# Substitutions in a nanobody designed against an ANTAR domain-containing protein

The target is an ANTAR domain-containing protein from Actinomycetes.

Target sequence: MLLRLDAAQYELQEGPCYDAATDAVHVSAPNLAADSRFLRYAAVAVEAGIRAQAGIRLFDAPKSQGALNLYSLHVGSFEDLGALGQLFAHQSAAVIDYAQEIQNLQEAVRTRTTIGQAVGILMERYKLTDQRAFAFLTRLSQDGNVKLRKLAEDLNATFDKDN

Starting nanobody, numbered sequentially along the chain: QVQLQESGGGVVGPGGSLRLACAFSGRTISEYVMAWFRQTPGEERDFVAAITPEGNLTSYGDFVEGRFTITRDNAKNTVNLQMNFLKPEDTADYYCAARPDRGRYRREYYWGQGTQVTVSS

The two are predicted to dock like this:
């Protein structure tokens, strides 16, 4: 499903991720059904159950076409997208080659949401498998000499501050 | 080049209806997404409705709740907004807007001058 939504944006040449990649900006659509920018894409996405979406521009490289899709079933998500952009600006040199797949955070989500929120953001960014994504997060913790929970807290806190 | 002229605004009582019209000129309307926005003093413009060049897809702002209908007539270069069950909260300046359907400029609207709608008892 999510791979189809990514393909639909490129086939239609519109959508939060397509625009983020093309216009070199972060794009937020907190309510796709009421968004005048994405009439054709929104029809496809809403039919699939997606209510909100963001496109996060990856890598500030000239003419590179890369953006991360973030999807939500809930209207109102991603209103404060600036927090995510600031986080990636701070982390990009040290962390960025990877990270759309994070190993299973279901246990963290059941009892604590801190790591789960951070991993969900990163998993969507790079479309990786869960096992490889968790290994990546562990390597970031080791290479940056930062505890895993602290890394996740910093990711989440940057998002909250830009509220 | 692209020029938009709204008409049909006025004063109406609560529960009443108005039909706004927008004349598009300078280019062929069939390459444009057409939209309506509204604005009250001191606030940003609110999205009201939009319609694809083919007329097959529409979108409405949440506050519309089924009360408004956007339509277009490409042969006449016009777009209309039928507004029913009007409430005092609908009082605003209403703007016709157009943007290219595709291409690098598709996020920038051309704007009309606006037409005032007042809903008062």

All structures and binding changes here are computational predictions, unconfirmed by measurement.

## Step 1: T52Q and Y109G

The starting design is our first reference. Its T52, in CDR2, rests against target L39 and R40, while Y109 in CDR3 hydrogen-bonds to target S36. Together, T52Q and Y109G are expected to lower affinity sharply, so both are discarded.

The variant has no reliable bound structure. A longer glutamine may fit poorly, or losing the tyrosine ring may loosen CDR3.

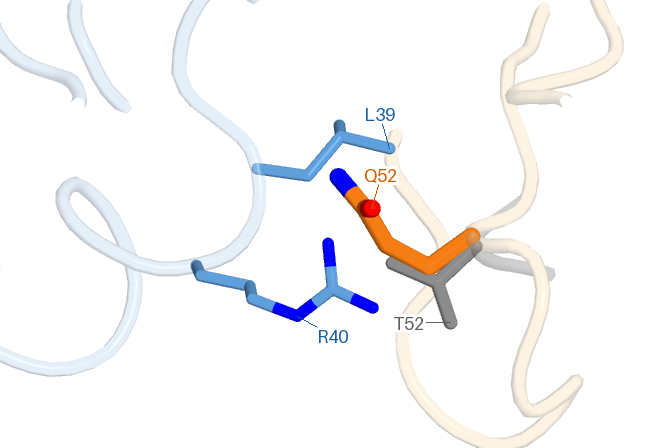
T52Q overlaid on the reference pose near target L39 and R40, with the old side chain gray, the new one orange and target residues blue. These views use one predicted model apiece and draw its polar contacts as dashes; the discussion ignores those that don't recur across predictions.

## Step 2: L57G

The binder's L57, in CDR2, lies against target R40. L57G is expected to weaken binding, and leucine stays.

Glycine only grazes target L39. The likely cost is the loss of a nonpolar side chain that covered the hydrocarbon stem of R40.

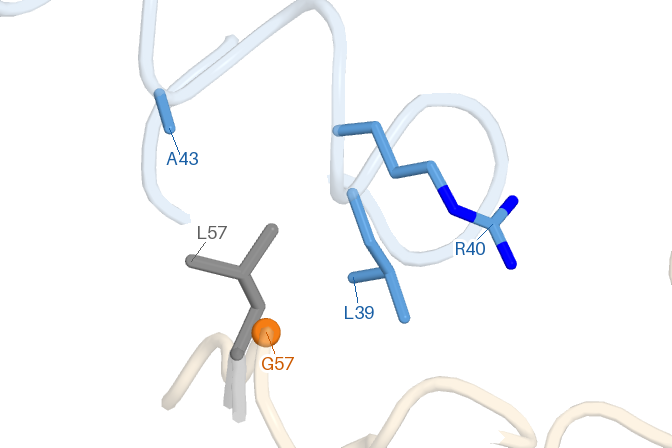
L57G beside target L39, R40 and A43.

## Step 3: E31D and T58K

Neither E31 in CDR1 nor T58 in CDR2 touches the target consistently. With E31D and T58K, predicted affinity is about level, and the reference is unchanged.

The new side chains make no lasting contact either, which probably explains why even a new charge matters so little.

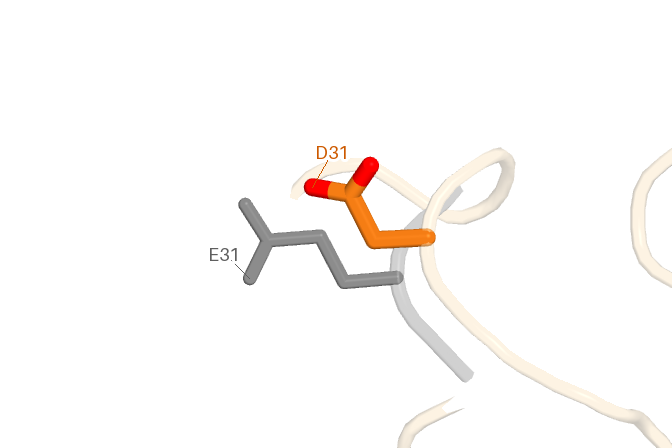
E31D, with no target residue close enough to show.

## Step 4: S59R and R102E

S59 in CDR2 hydrogen-bonds to the backbone of target A33. R102 in CDR3 bonds to the backbone of target L12, but sits near the like-charged target R40. For the binder carrying S59R and R102E, predicted association is less favorable than for the reference, and neither is kept.

R59 retains the backbone bond and touches target A33, L39 and A42, while binder V33 gains contact with L39. E102 has no stable partner. Losing the L12 bond may outweigh the extra packing and any relief from repulsion.

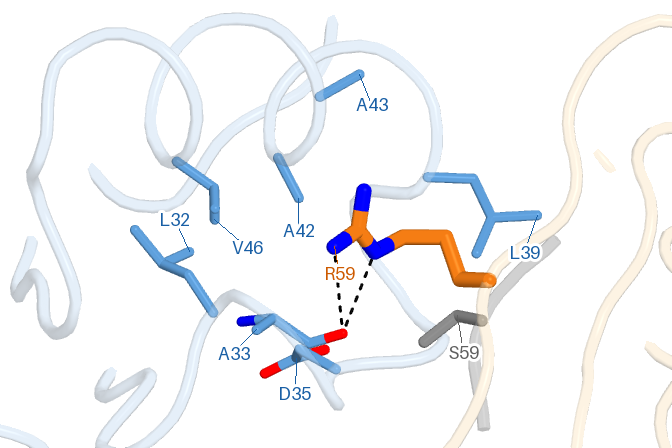
S59R among target residues including A33, L39 and A42.

## Step 5: D101A and R102G

D101 in CDR3 forms a salt bridge with target R40, next to binder R102 and its bond to target L12. The predicted bottom line on D101A with R102G is much poorer binding, so the pair is dropped.

No convincing complex emerges. Removing two interacting side chains and adding a flexible glycine may leave this stretch of loop unanchored.

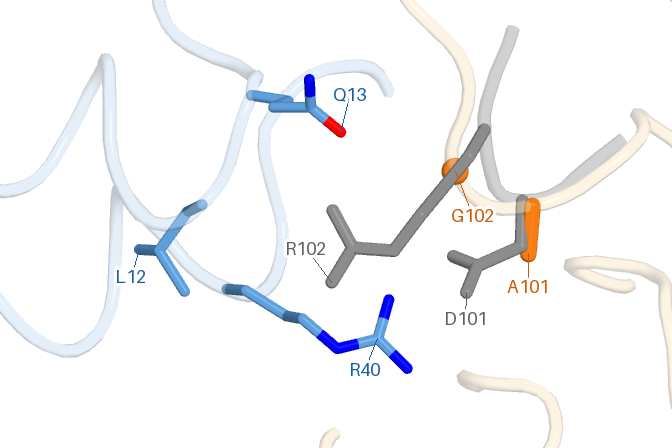
D101A and R102G overlaid on the reference pose, with target L12, Q13 and R40.

## Step 6: E31R and L57Y

E31 in CDR1 has no regular target partner, and L57 in CDR2 leans on target R40. E31R and L57Y are expected to raise affinity, and this variant becomes the reference.

Y57 spreads across target L39, R40 and A43. Elsewhere, binder S59 gains a hydrogen bond to the backbone of target D35, and binder R106 a salt bridge to target D23. The broad ring plausibly covers this helical patch better than leucine. R31 makes no steady contact, although its charge could help against an acidic target.

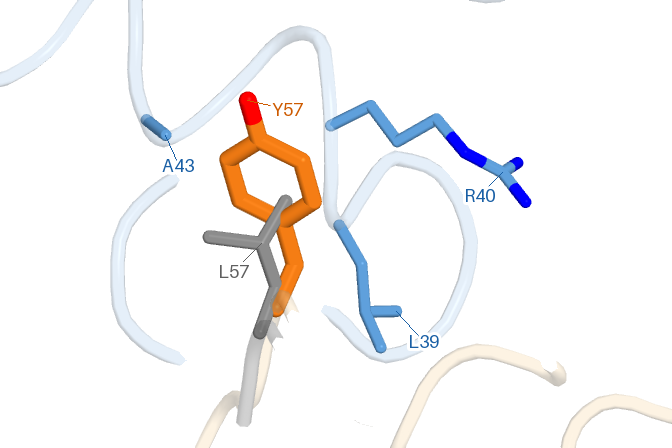
L57Y beside target L39, R40 and A43.

## Step 7: E54D and S59Q

In CDR2, E54 forms a salt bridge with target R40, while S59 bonds to the backbone of target A33 and D35 and touches L39. E54D with S59Q is expected to weaken binding and is set aside.

D54 loses the salt bridge, and Q59 keeps only the L39 contact. Aspartate seems too short to reach its partner, while glutamine may place its polar end poorly for the backbone bonds.

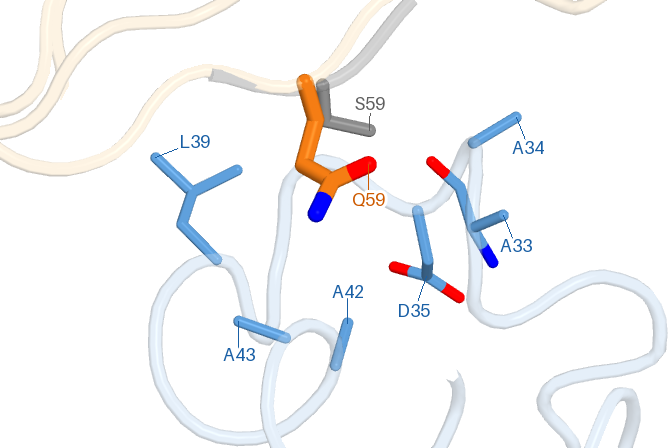
S59Q with target residues including A33, D35 and L39.

## Step 8: A50W and Y109H

A50 in CDR2 sets its methyl group against target L39, and binder Y109 bonds to target S36. A50W with Y109H gives a large predicted affinity loss, so the reference stands.

The variant cannot be placed on the target with confidence. Crowding by tryptophan is a reasonable suspicion, though histidine may contribute.

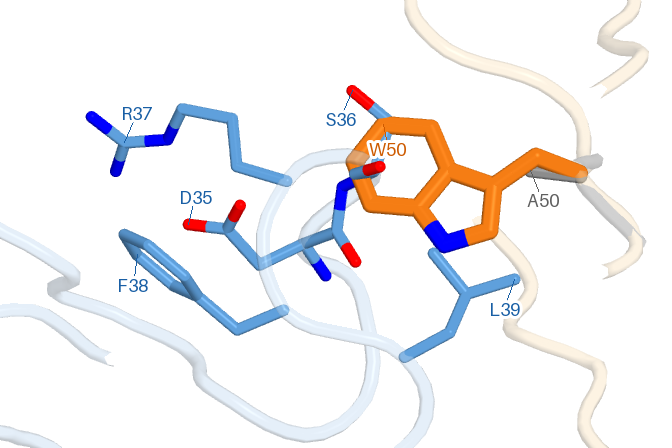
A50W overlaid on the reference pose, with target D35 through L39.

## Step 9: R99E and R106K

In CDR3, R99 hydrogen-bonds to the backbone of target S36, and R106 pairs with target D19 and D23. With R99E and R106K, modelled association is strongly disfavored relative to the reference, and both arginines stay.

There is no dependable pose to inspect. Glutamate cannot donate arginine's hydrogen bond, and lysine may bridge two carboxylates less readily, so either could be responsible.

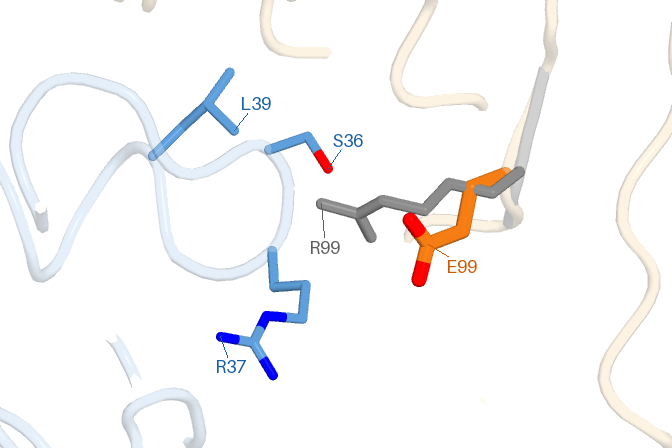
R99E overlaid on the reference pose, with target S36, R37 and L39.

## Step 10: A50P and S59N

Binder A50 and S59 both touch target L39, and S59 also bonds to the neighboring target loop. For A50P with S59N, the prediction comes down to far poorer binding. Neither is retained.

The binding geometry is uncertain. Proline may distort the strand leading into CDR2, and asparagine may fail to reproduce serine's bonds.

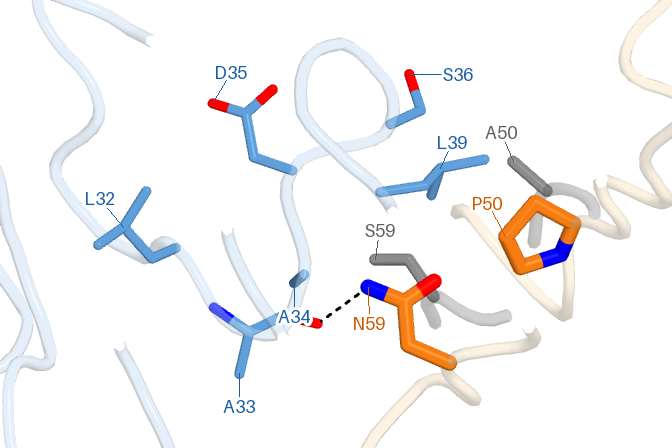
A50P and S59N with target residues including A33, D35 and L39.

## Step 11: A50S and Y109H

Binder A50 meets target L39, while binder Y109 bonds to target S36. A50S and Y109H are expected to lower affinity greatly and are not carried forward.

S50 only brushes target S36 and L39, H109 has no persistent contact, and a salt bridge from binder R107 to target D19 disappears. A hydroxyl may suit the leucine surface less well than a plain methyl group, but its effect cannot be separated from that of Y109H.

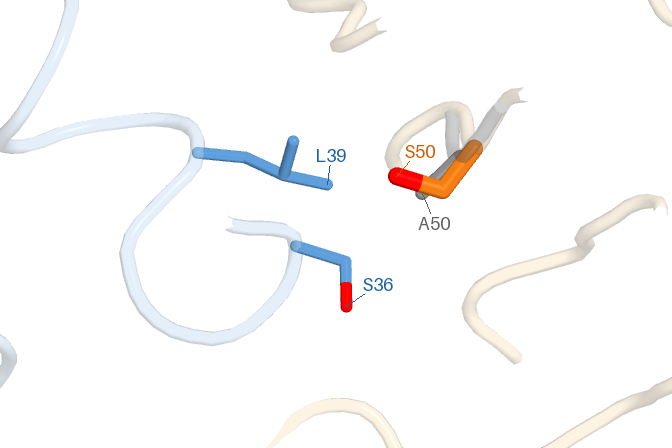
A50S beside target S36 and L39.

## Step 12: I51E and D101Q

I51 in CDR2 has only glancing contact with target L39, while binder D101 pairs with target R40. I51E with D101Q is expected to weaken binding severely, leaving the reference in place.

No trustworthy pose results. Glutamine lacks the charge for the salt bridge, and glutamate at a normally inward-facing position may disturb the nanobody's own fold.

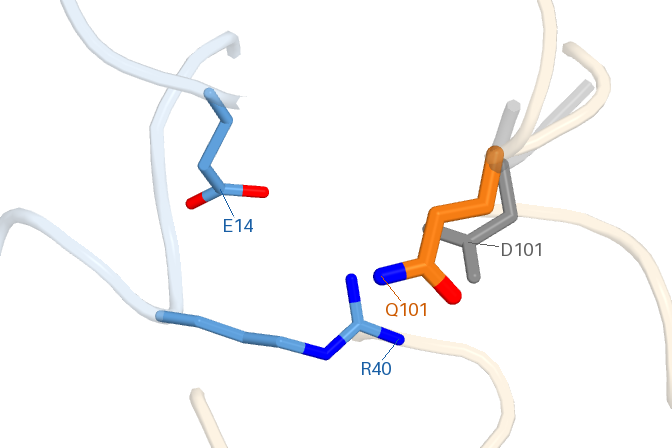
D101Q overlaid on the reference pose, with target E14 and R40.

## Step 13: A50V and T58M

In CDR2, A50 presses against target L39, which T58 only skims. The A50V and T58M variant shows a large predicted loss of affinity and is discarded.

Its contacts cannot be assigned reliably. Four different replacements for A50 have now accompanied large losses, suggesting a snug site suited to alanine, although each came with a second substitution.

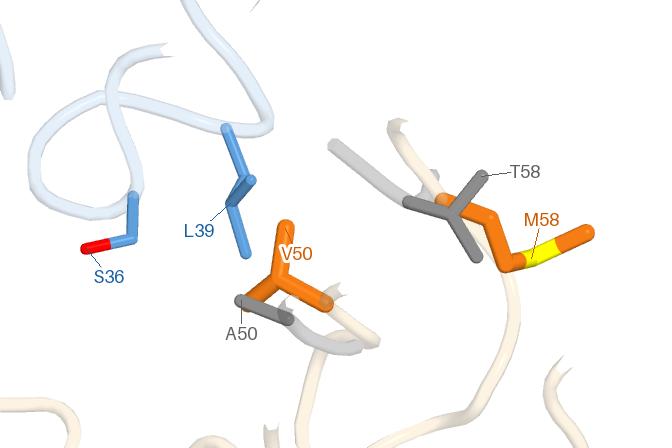
A50V and T58M beside target S36 and L39.

## Step 14: V33M and R99Y

V33 in CDR1 has no consistent target contact, while binder R99 bonds to the backbone of target S36. For the binder carrying V33M and R99Y, computed association is far less favorable than for the reference. Both are dropped.

The complex is too uncertain to interpret. A rigid tyrosine may not reach the backbone as arginine does, and methionine could add crowding.

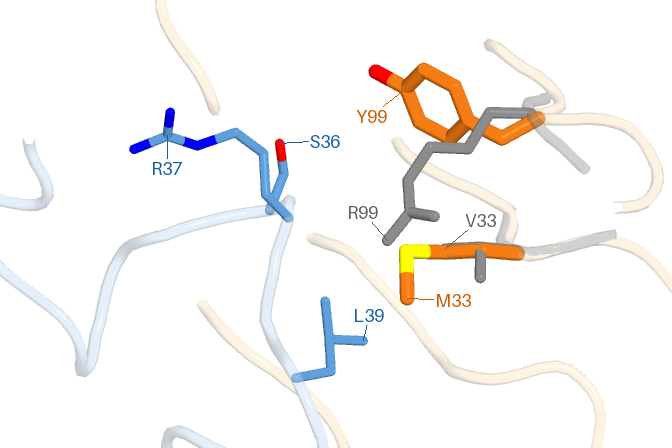
V33M and R99Y overlaid on the reference pose, with target S36, R37 and L39.

## Step 15: Y57D and R102D

Binder Y57 covers target L39, R40 and A43, and binder R102 bonds to target L12 close to R40. The verdict on Y57D with R102D is much poorer predicted binding, so the reference holds.

No clear binding mode appears. Acids near an arginine might look attractive, but aspartate probably cannot replace the ring's packing surface or the hydrogen bond donor at 102.

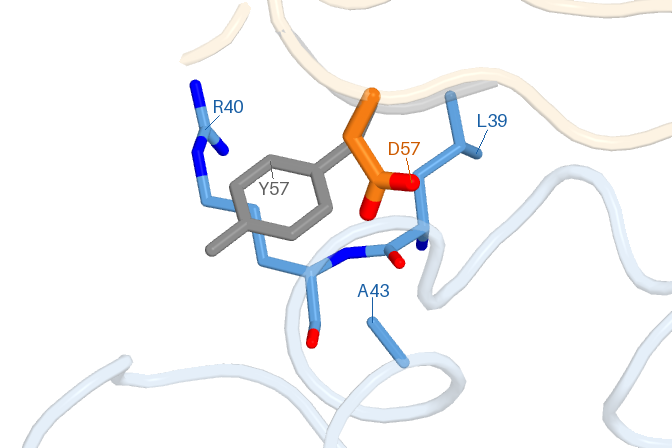
Y57D overlaid on the reference pose, with target L39, R40 and A43.

## Step 16: S59M and D101R

Binder S59 bonds to the backbone of target A33 and D35, and binder D101 pairs with target R40. S59M and D101R are expected to lower affinity steeply, and neither is adopted.

Without a credible pose, we can only infer the cause. Methionine lacks serine's hydroxyl, and arginine at 101 would turn attraction to R40 into repulsion.

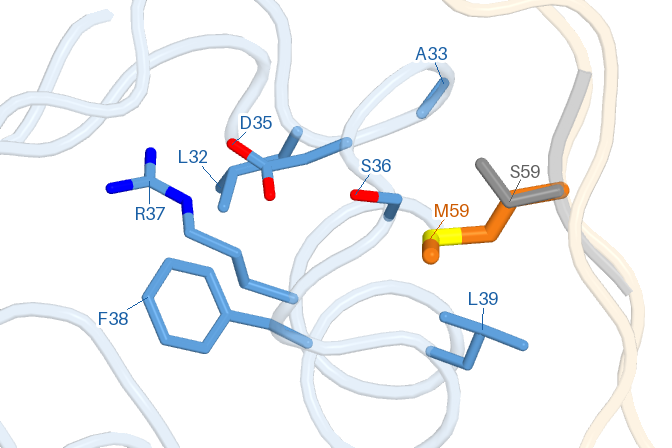
S59M overlaid on the reference pose, with target residues including A33, D35 and L39.

## Step 17: R99F

R99 links CDR3 to the backbone of target S36. R99F alone is expected to weaken binding greatly, so arginine remains.

The variant finds no well-defined position on the target. Here the loss belongs to one substitution. Together with the glutamate and tyrosine variants, it suggests that this site needs a long, positively charged hydrogen bond donor.

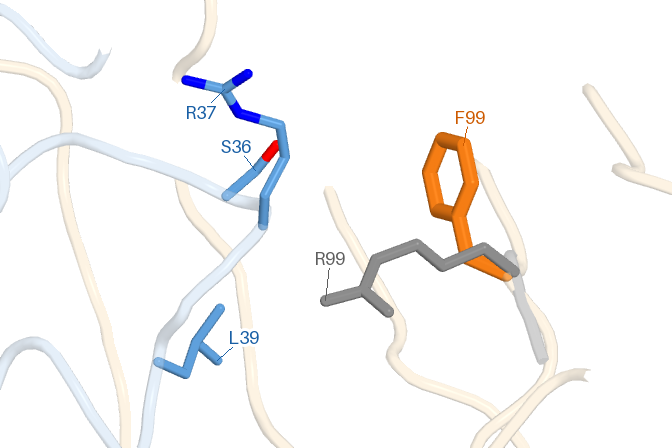
R99F overlaid on the reference pose, with target S36, R37 and L39.

## Step 18: E108F

E108 in CDR3 makes no sustained contact with the target. E108F brings a predicted affinity gain and becomes the reference.

F108 settles against target S36, and the loop's contacts shift. Binder R104 gains a salt bridge to target D23, while binder Y105 touches D23 and hydrogen-bonds to it through its own backbone. In exchange, binder R106 loses its bridge to target D23, binder R107 its bridge to target D19, and binder Y109 its bond to target S36. The new packing, perhaps helped by removing a negative charge, appears to outweigh these losses.

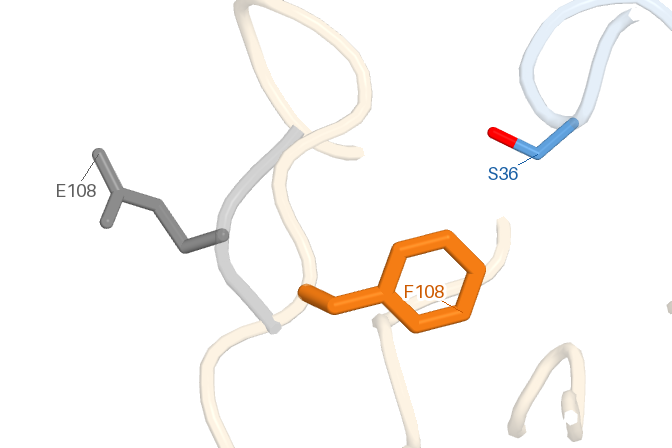
E108F beside target S36.

## The resulting design

The best design overall carries E31R, L57Y and E108F. It is predicted to bind far better than the starting nanobody, with moderate confidence in the modelled interface.

Final sequence: QVQLQESGGGVVGPGGSLRLACAFSGRTISRYVMAWFRQTPGEERDFVAAITPEGNYTSYGDFVEGRFTITRDNAKNTVNLQMNFLKPEDTADYYCAARPDRGRYRRFYYWGQGTQVTVSS

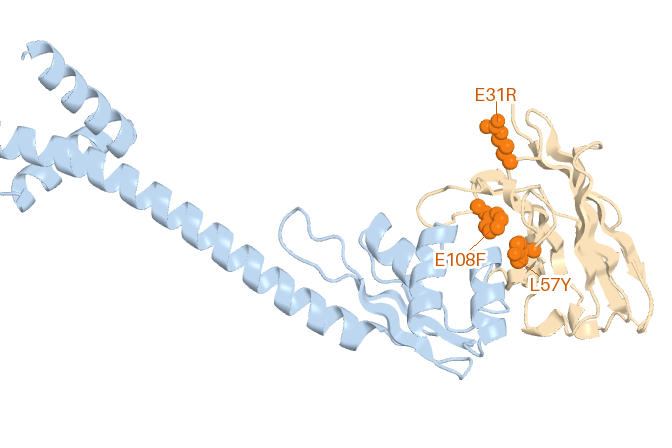
The final complex, with the target pale blue, the binder pale orange and the side chains changed by E31R, L57Y and E108F as orange spheres.

## What this target wants from a binder

The predictions favor close packing around target L39, R40 and A43, with small residues at binder A50 and T52 and a broad ring at Y57. Binder E54 and D101 supply negative charges for target R40, and glutamate's reach appears useful at 54.

Along the target loop from A33 to R37, they favor hydrogen bonds to the backbone from a short serine at binder 59 and a long arginine at 99. Aromatic rings add packing: framework F47 against target A34 and S36, and CDR3's F108 against S36. The target's acidic D19 and D23 are met by binder R106 and R104 respectively, with Y105 also engaging D23.

The predictions argue against stripping the side chain from binder 57 or replacing R99. They also disfavor variants that change A50, S59, D101, R102 or Y109, though that evidence comes entirely from paired substitutions. The favored designs keep those residues and add aromatic surface beside existing contacts.